The target is a KTSC domain-containing protein from Proteus.

Target sequence: MDKIYIASSKIISVAYDYQTKMLEIDCKHGEQYRYKEVPFSIYQGLMASNSKKKFFHAMIEHKYPYN

Starting antibody Fv, numbered sequentially along each chain: VH: QVQLVQSGAEVKKPGSSVKVSCKASGYNFNDYITSWVRQAPGQGLEYLGYIIPLADQTNYNEKFKGRVTITADKSTSTAYMELSSLRSEDTAVYYCARGEKLGKTKDKRYVWGQGTMVTVSS VL: DVVMTQSPLSLPVTLGQPASISCRSSQSVTTNNGNAFLNWFQQRPGQSPRRLIYKGSNRDSGVPDRFSGSGSGTDFTLKISRVEAEDVGVYYCMQYFHLPRTFGQGTKLEIK

In silico complex, binder last:
């Protein structure tokens, strides 16, 4: 699963596993979140958004299970 | 019971704008992307763009960027597509469609509106 | 933009015979793990489109099993094992791996 590095104030990198639908988000200060059951269209929307932080808050942070 | 009902046919002059509505019912509007597609008479399908309503996030076909605006009113479960600076080549049937699910719903069906004919003539 | 090229553009078929429609993309619409982000739609005369196949090979609910999708990477095929009169219409592939999402030009299926 390849990481894509982001020019963002909060998010360092994003990785998405198309088969498992796992979205991995590495944040500043070493935090990592692995969101489960994330549809491809959400990943695509995140990567296409003008503000990845804003999209993450609206569509991901509290909408999918994570560990 | 899942359906998308679009606004009625429109006749427009070149240079004007048109705004087509797409009212969703029978499902949670925020759980799906809503797409806009058009079809000129006798021609193929052409993707205009989509909206993720809850994030108010759009993506547009580059061909129409600057002329197309897709919006949504979550409180009325209604998507809108506005096309400005109309030309005769914009004469087409405009469809909205329920695309990929974004939420926990089990229903994955792709559902189309009935289409809205927009005729651009002088 | 990713260009989707369908062939043939016109497909006359004898009733009861198989039909095959090709869709080729200018860039891969399949992940390295084999996930395809390609839909097939059918549009019968005078009707809105209907999805037949999603993710390259999965039949949508209510689609007859005579329809099948296959392919990977840049090359995809929709097959109809035995064409029936109700299959008359135009068939479109659409990729949604890359933005913007794009359709092929369509293949018109007719009974000859």
């Amino acid at each position: 699963m390849d990481k894509i590095y982001i020019a963002s104030s909060k998010i360092i990198s994003v990785a998405y596993d198309y088969q498992t639908k796992m979205l991995e988000i590495d944040c500043k200060h070493g935090e990592q979140y692995r969101y489960k059951e994330v549809p491809f269209s959400i990943y695509q929307g995140l990567m296409a958004s003008n503000s990845k932080k804003k999209f993450f808050h609206a569509m991901i942070e509290h909408k999918y299970p994570y560990n | 019971q899942v359906q998308l009902v679009q606004s009625g046919a429109e006749v427009k002059k070149p240079g004007s704008s048109v705004k087509v509505s797409c009212k969703a019912s029978g499902y949670n509007f925020n759980d799906y992307i809503t797409s806009w597609v058009r079809q000129a008479p006798g021609q193929g399908l052409e993707y205009l763009g989509y909206i993720i309503p809850l994030a108010d996030q759009t993506n547009y076909n580059e061909k129409f960027k600057g002329r197309v605006t897709i919006t949504a009113d979550k409180s009325t479960s209604t998507a809108y597509m506005e096309l400005s600076s109309l030309r005769s080549e914009d004469t087409a049937v405009y469809y909205c469609a329920r695309g990929e699910k974004l939420g926990k719903t089990k229903d994955k069906r792709y559902v189309w509106g009935q289409g809205t004919m927009v005729t651009v003539s002088s | 933009d990713v260009v989707m090229t369908q062939s043939p553009l016109s497909l006359p078929v004898t009733l009861g015979q198989p039909a095959s429609i090709s869709c080729r993309s200018s860039q891969s619409v399949t992940t390295n793990n084999g996930n395809a982000f390609l839909n097939w739609f059918q549009q019968r005369p005078g009707q809105s489109p209907r999805r037949l196949i999603y993710k390259g090979s999965n039949r949508d609910s209510g689609v007859p099993d005579r329809f099948s999708g296959s392919g990977s990477g840049t090359d995809f095929t929709l097959k109809i094992s035995r064409v029936e009169a109700e299959d008359v219409g135009v068939y479109y592939c659409m990729q949604y791996f890359h933005l913007p999402r794009t359709f092929g030009q369509g293949t018109k299926l007719e009974i000859k």

None of these antibodies was made or assayed, so every structure and binding effect described here is a prediction.

The first step was light L99T, replacing a CDR-L3 leucine that rested against target Gln44. The variant ranked worse than the starting design, which remained the incumbent. The model could not place it reliably on the target, but threonine may have been too short or too polar to supply leucine's packing.

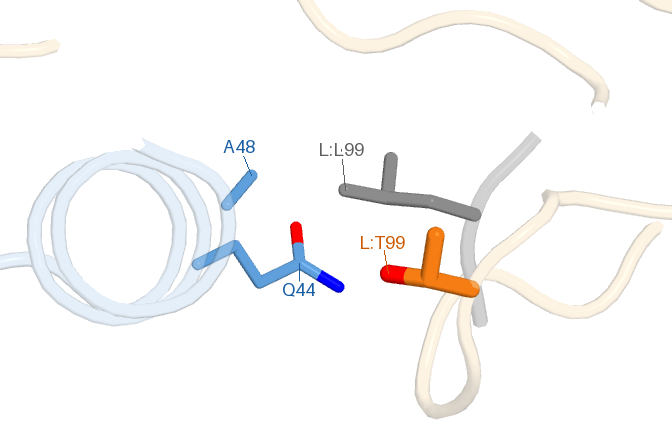
Light L99T beside target Gln44 and Ala48, with the old side chain in gray, the new one in orange and target residues in blue. These views use one predicted model apiece and draw its polar contacts as dashes; a bond that most other predictions lack is treated as absent in the text.

Heavy L54I altered a CDR-H2 leucine that touched target Met59 and Lys63. By the model, binding became less likely, and no dependable complex emerged. Since the two side chains are isomers, shape probably mattered here beyond hydrophobicity.

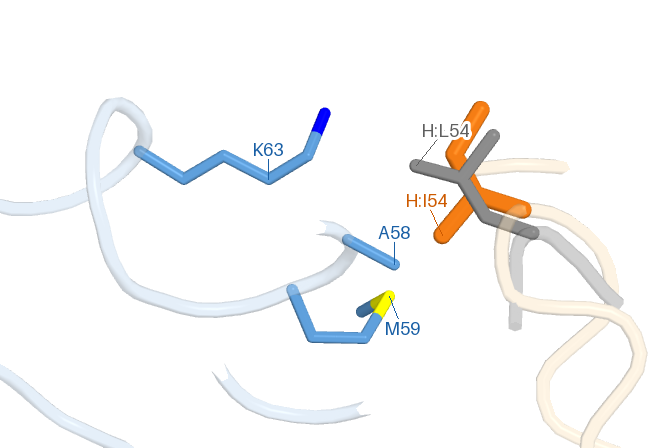
Heavy L54I near target Ala58, Met59 and Lys63.

Next came heavy Q57L + light Y96D. The glutamine lay against target Ser49 and Phe55, while the tyrosine's backbone hydrogen-bonded to target Gln44. The pair ranked worse. With its placement uncertain and neither substitution tried alone, the cost could not be assigned to either.

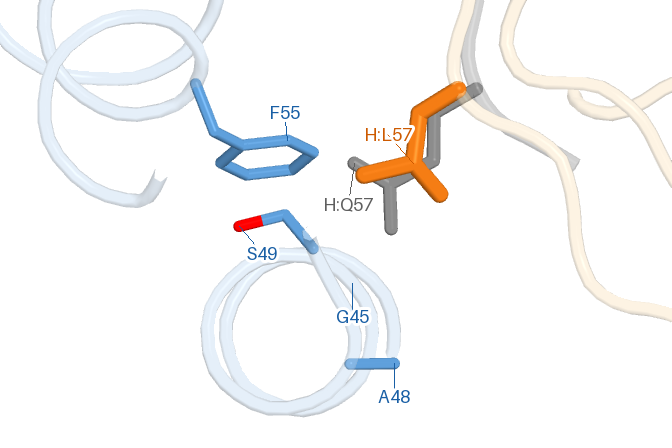
Heavy Q57L with target Gly45, Ala48, Ser49 and Phe55.

In CDR-L1, light N33T replaced an asparagine that leaned on Gln19 in a target loop. The model judged this variant less likely to bind. Its contacts were unresolved, though the shorter, branched threonine may have reached that loop less well.

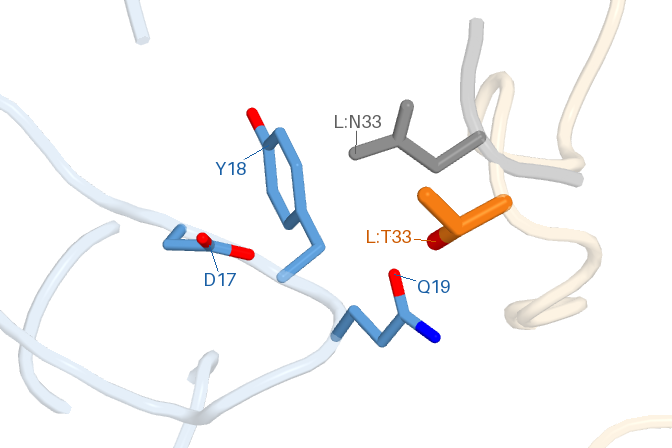
Light N33T alongside target Asp17, Tyr18 and Gln19.

Heavy A55F + light L99Y introduced aromatic rings where alanine had touched target Phe55 and Met59 and leucine had touched target Gln44. This variant ranked far worse and had no convincing binding geometry. Crowding against the target's helices was a plausible cause, at either site or both.

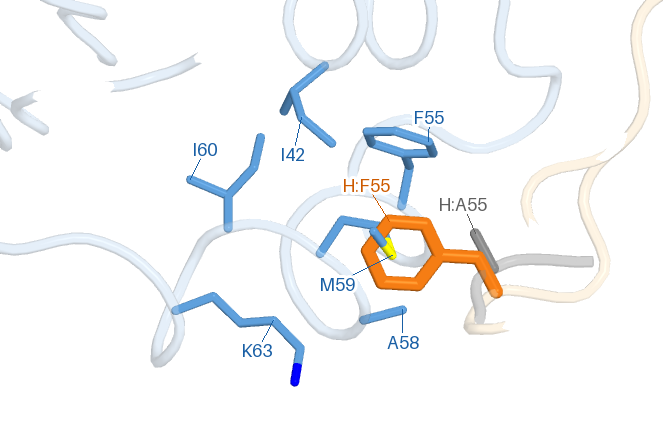
Heavy A55F, overlaid on the earlier design's pose, among target Ile42, Phe55, Met59 and Lys63.

Heavy A55M changed only the alanine facing target Phe55 and Met59. It ranked worse, again without a reliable placement, so the starting design stayed. Both larger residues tried here had appeared in poorer variants, suggesting that there was little room even for a flexible side chain.

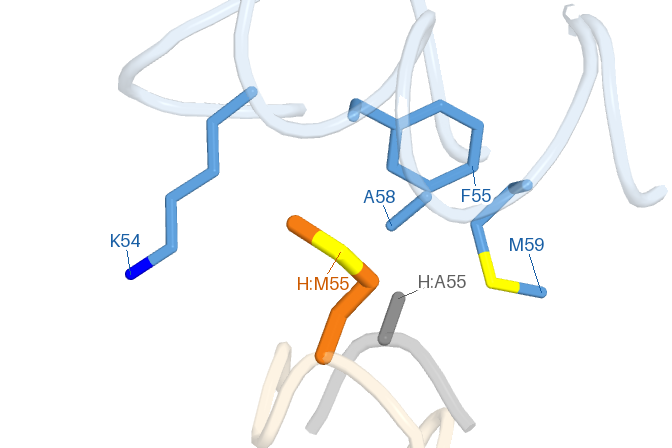
Heavy A55M near target Lys54, Phe55, Ala58 and Met59.

Light N33D exchanged the asparagine on target Gln19 for an acid of nearly the same shape. The variant ranked better and became the incumbent. Aspartate kept the packing and added a hydrogen bond to the backbone of target Gln19. A carboxylate is a good acceptor, which may have outweighed the repulsion expected from nearby target Asp17.

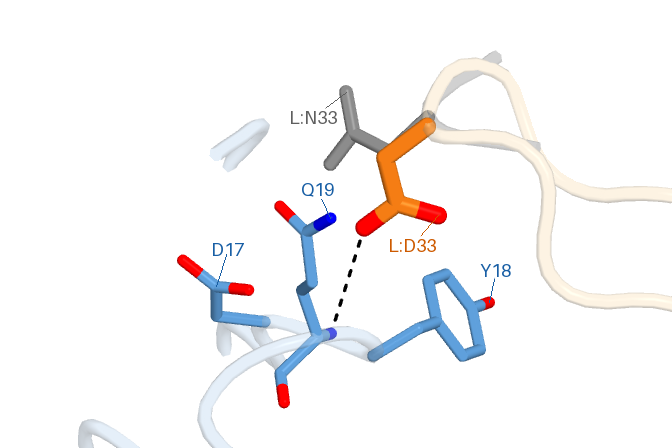
Light N33D beside target Asp17, Tyr18 and Gln19.

Light T31F + F37M changed a threonine touching target Tyr18 and a phenylalanine touching target Tyr18 and Phe40. The ranking was essentially unchanged, and the pair was not kept. Light Phe31 reached target Tyr16, Tyr18 and Phe40, while light Met37 retained both old partners. Target Tyr18 gained contact with light Asn35 but lost it with light Phe97, so packing seemed to be redistributed without net benefit.

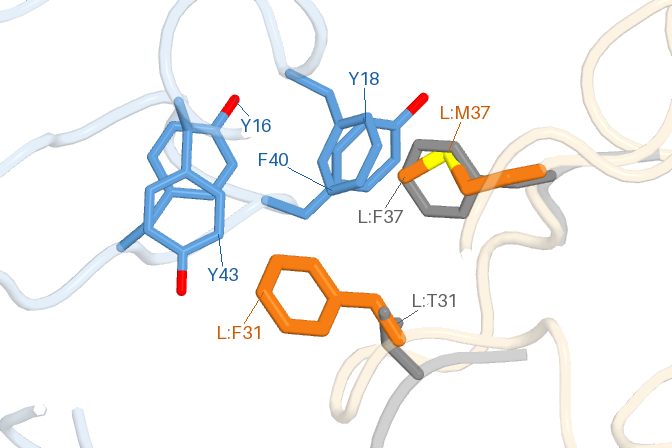
Light T31F + F37M with target Tyr16, Tyr18, Phe40 and Tyr43.

Heavy G103L added a side chain at a CDR-H3 position that had no consistent contact with the target. The model rated binding more likely, and the substitution was carried forward. Leucine settled against target Lys63, although light Arg101 lost its hydrogen bond to target Gln44. Lysine has a long hydrocarbon stem, and covering it could explain how a nonpolar residue helped beside a charged one.

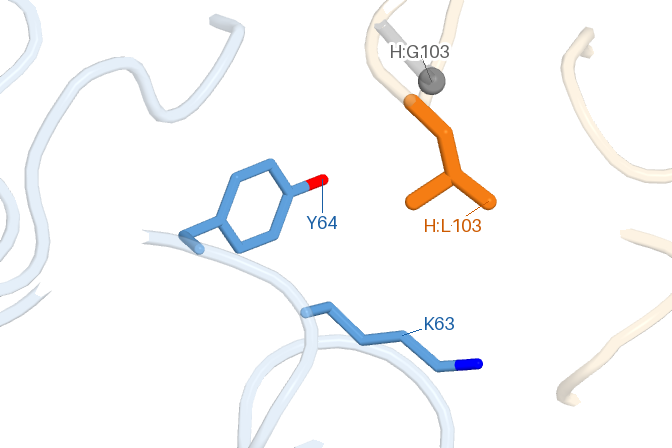
Heavy G103L next to target Lys63 and Tyr64.

The following step, heavy Y50T + light Y96W, replaced two tyrosines. The heavy one only grazed target Gln44 and Gly45, and the light one bonded to target Gln44 through its backbone. Together the substitutions ranked better, giving a new incumbent. Light Trp96 kept the backbone bond and lay against target Phe40 and Ser41, heavy Thr50 made no lasting contact, and the backbone of heavy Lys101 gained a hydrogen bond to target Ser41. The broader indole ring probably covered more of the helix, although its contribution was not isolated.

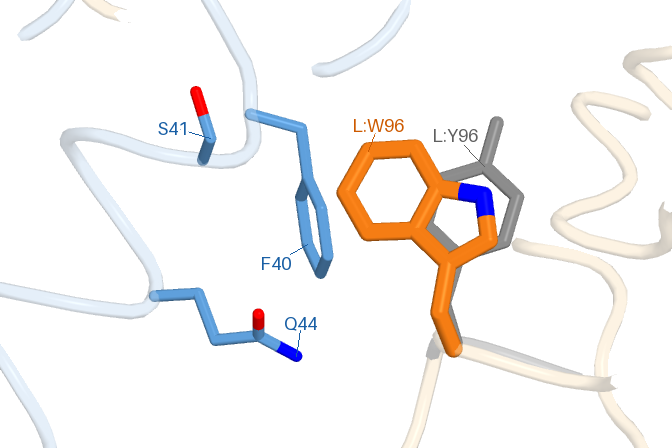
Light Y96W with target Phe40, Ser41 and Gln44.

Light D33S removed the negative charge near target Asp17 and shortened the side chain that touched and hydrogen-bonded to target Gln19. Binding was far less likely by the model, so aspartate stayed. No trustworthy complex was available to inspect. Taken with the threonine result, this suggested that reaching the target loop mattered more than relieving the repulsion.

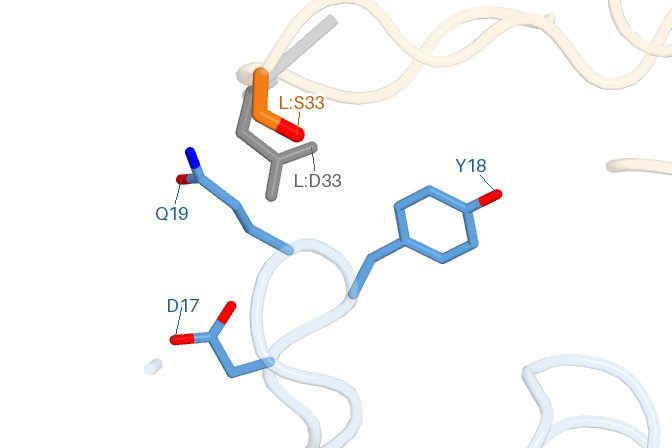
Light D33S near target Asp17, Tyr18 and Gln19.

Heavy L54I + light F97M altered the leucine on target Met59 and a phenylalanine that contacted target Tyr18 and Phe40 while its backbone bonded to target Gln44. The combination ranked far worse and could not be positioned with confidence. Heavy L54I had already been unfavorable alone in the starting design, and losing the aromatic ring may have added to the cost.

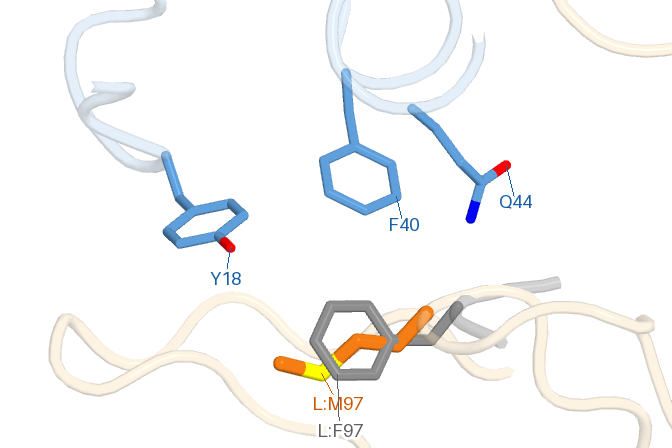
Light F97M with target Tyr18, Phe40 and Gln44.

Heavy Q57H + light N35I came next. In the incumbent, the glutamine hydrogen-bonded to the backbone of target Gly45 and touched target Ser49 and Phe55, while the asparagine only brushed target Tyr18 and Gln19. The pair ranked better and was adopted. Heavy His57 lay across target Gly45, Ala48, Ser49 and Phe55, light Ile35 pressed against target Tyr18 and Gln19, and heavy Leu103 reached target Tyr64. Hydrogen bonds were lost from heavy Lys101 to target Ser41 and from light Asp33 to the target Gln19 backbone, as was contact between heavy Leu102 and target Met59. Wider packing apparently outweighed these losses, though neither substitution could be credited alone.

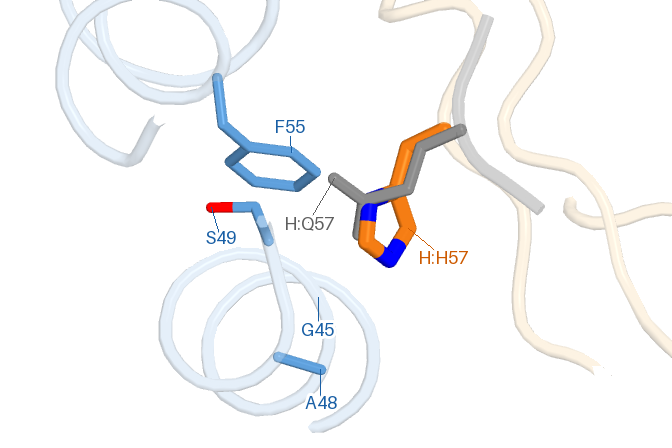
Heavy Q57H among target Gly45, Ala48, Ser49 and Phe55.

Heavy I52V + L102I exchanged two aliphatic residues. The isoleucine touched target Phe55 and Met59, and the leucine touched target Ile42 while its backbone bonded to target Tyr64. The model found the variant far less likely to bind. Heavy Ile102 preserved its predecessor's contacts, but heavy Val52 kept only target Met59, and the antibody shifted. Heavy Ala55, His57 and Leu103 parted from target Phe55, Ala48 and Lys63, respectively. Small changes in size and branching thus appeared to unsettle the surrounding interface.

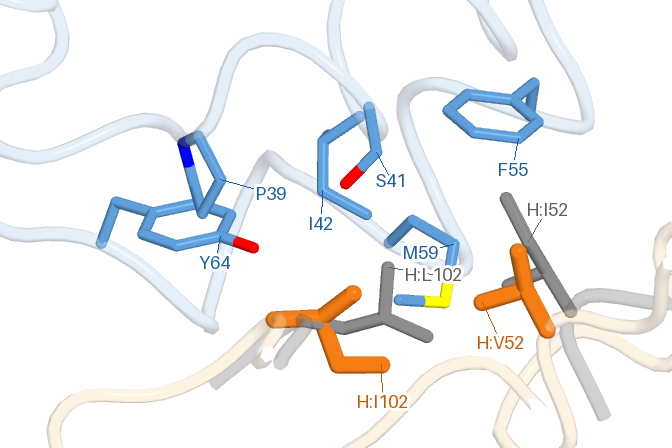
Heavy I52V + L102I with target Ile42, Phe55, Met59 and Tyr64.

Light F37L + F97M replaced two rings that each contacted target Tyr18 and Phe40. The result ranked worse than the incumbent. Light Leu37 held only target Phe40, and light Met97 kept only its backbone bond to target Gln44. Light Asp33 regained its bond to the target Gln19 backbone, which seemingly could not make up for the lost aromatic packing.

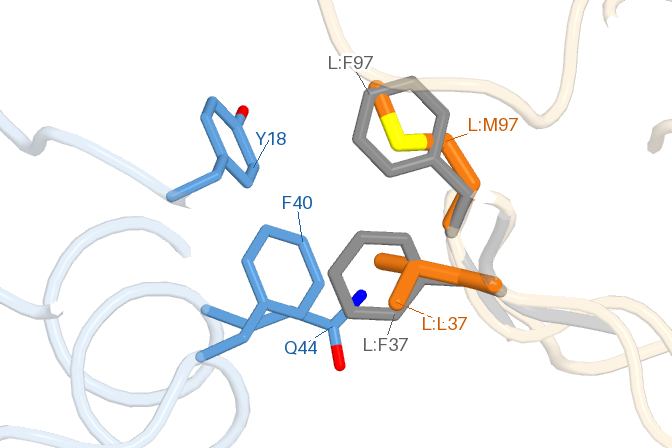
Light F37L + F97M beside target Tyr18, Phe40 and Gln44.

Heavy L54Y + light F97L enlarged the residue on target Met59 and removed a ring from target Tyr18 and Phe40. This pair ranked far worse. Heavy Tyr54 touched target Met59 and Lys63 and hydrogen-bonded to the methionine's backbone, but light Leu97 no longer reached target Tyr18. Among other rearrangements, heavy Ile52 and Ala55 both lost target Phe55. The added contacts were probably a poor trade for those with the target's aromatic residues.

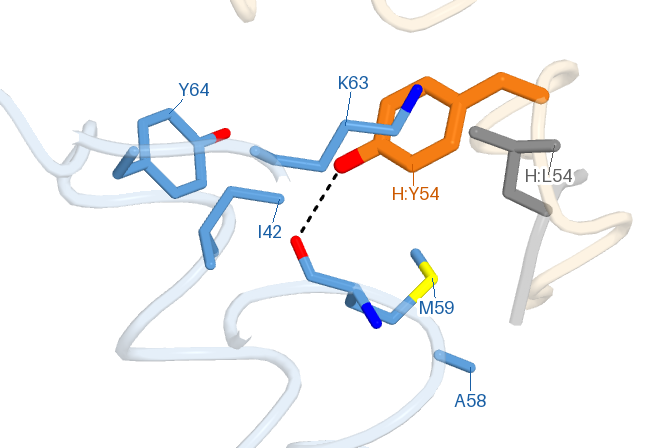
Heavy L54Y near target Ala58, Met59, Lys63 and Tyr64.

The best design overall carried heavy Y50T + Q57H + G103L and light N33D + N35I + Y96W. It ranked far better than the start, and its interface was modelled with confidence.

Its sequence was: VH: QVQLVQSGAEVKKPGSSVKVSCKASGYNFNDYITSWVRQAPGQGLEYLGTIIPLADHTNYNEKFKGRVTITADKSTSTAYMELSSLRSEDTAVYYCARGEKLLKTKDKRYVWGQGTMVTVSS VL: DVVMTQSPLSLPVTLGQPASISCRSSQSVTTNDGIAFLNWFQQRPGQSPRRLIYKGSNRDSGVPDRFSGSGSGTDFTLKISRVEAEDVGVYYCMQWFHLPRTFGQGTKLEIK

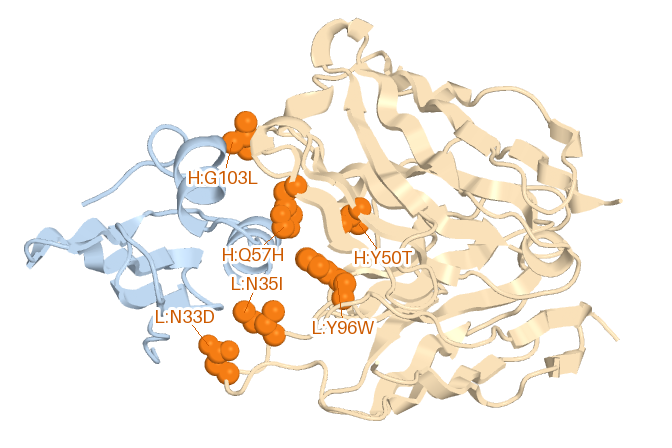
The whole final complex, with the target in pale blue, the antibody in pale orange and side chains that differ from the start as orange spheres.

Against this target, the predictions favor close packing around two aromatic patches. Target Tyr18 and Phe40 are best served by phenylalanines at light 37 and 97, with light Trp96 on target Phe40 and light Ile35 on target Tyr18. Target Phe55 and Met59 suit heavy Ile52 and a small heavy Ala55, flanked by heavy Leu54 and His57. The support for light Trp96, light Ile35 and heavy His57, as for keeping the phenylalanines and heavy Ile52, comes only from paired substitutions.

Around these patches, the predictions favor aspartate at light 33 beside target Gln19 and leucine at heavy 103 against target Lys63 and Tyr64. Light Leu99 covers target Gln44, which also bonds to the backbone of light 96 and 97. In the final model, heavy Leu102 rests on target Ile42, and heavy Lys104 forms a salt bridge with target Glu37 that no step tested. The changes to avoid, by the model, are bulk at heavy 55, isoleucine at heavy 54, serine or threonine at light 33, threonine at light 99, and combinations that remove the ring at light 97 or draw the heavy chain away from target Phe55.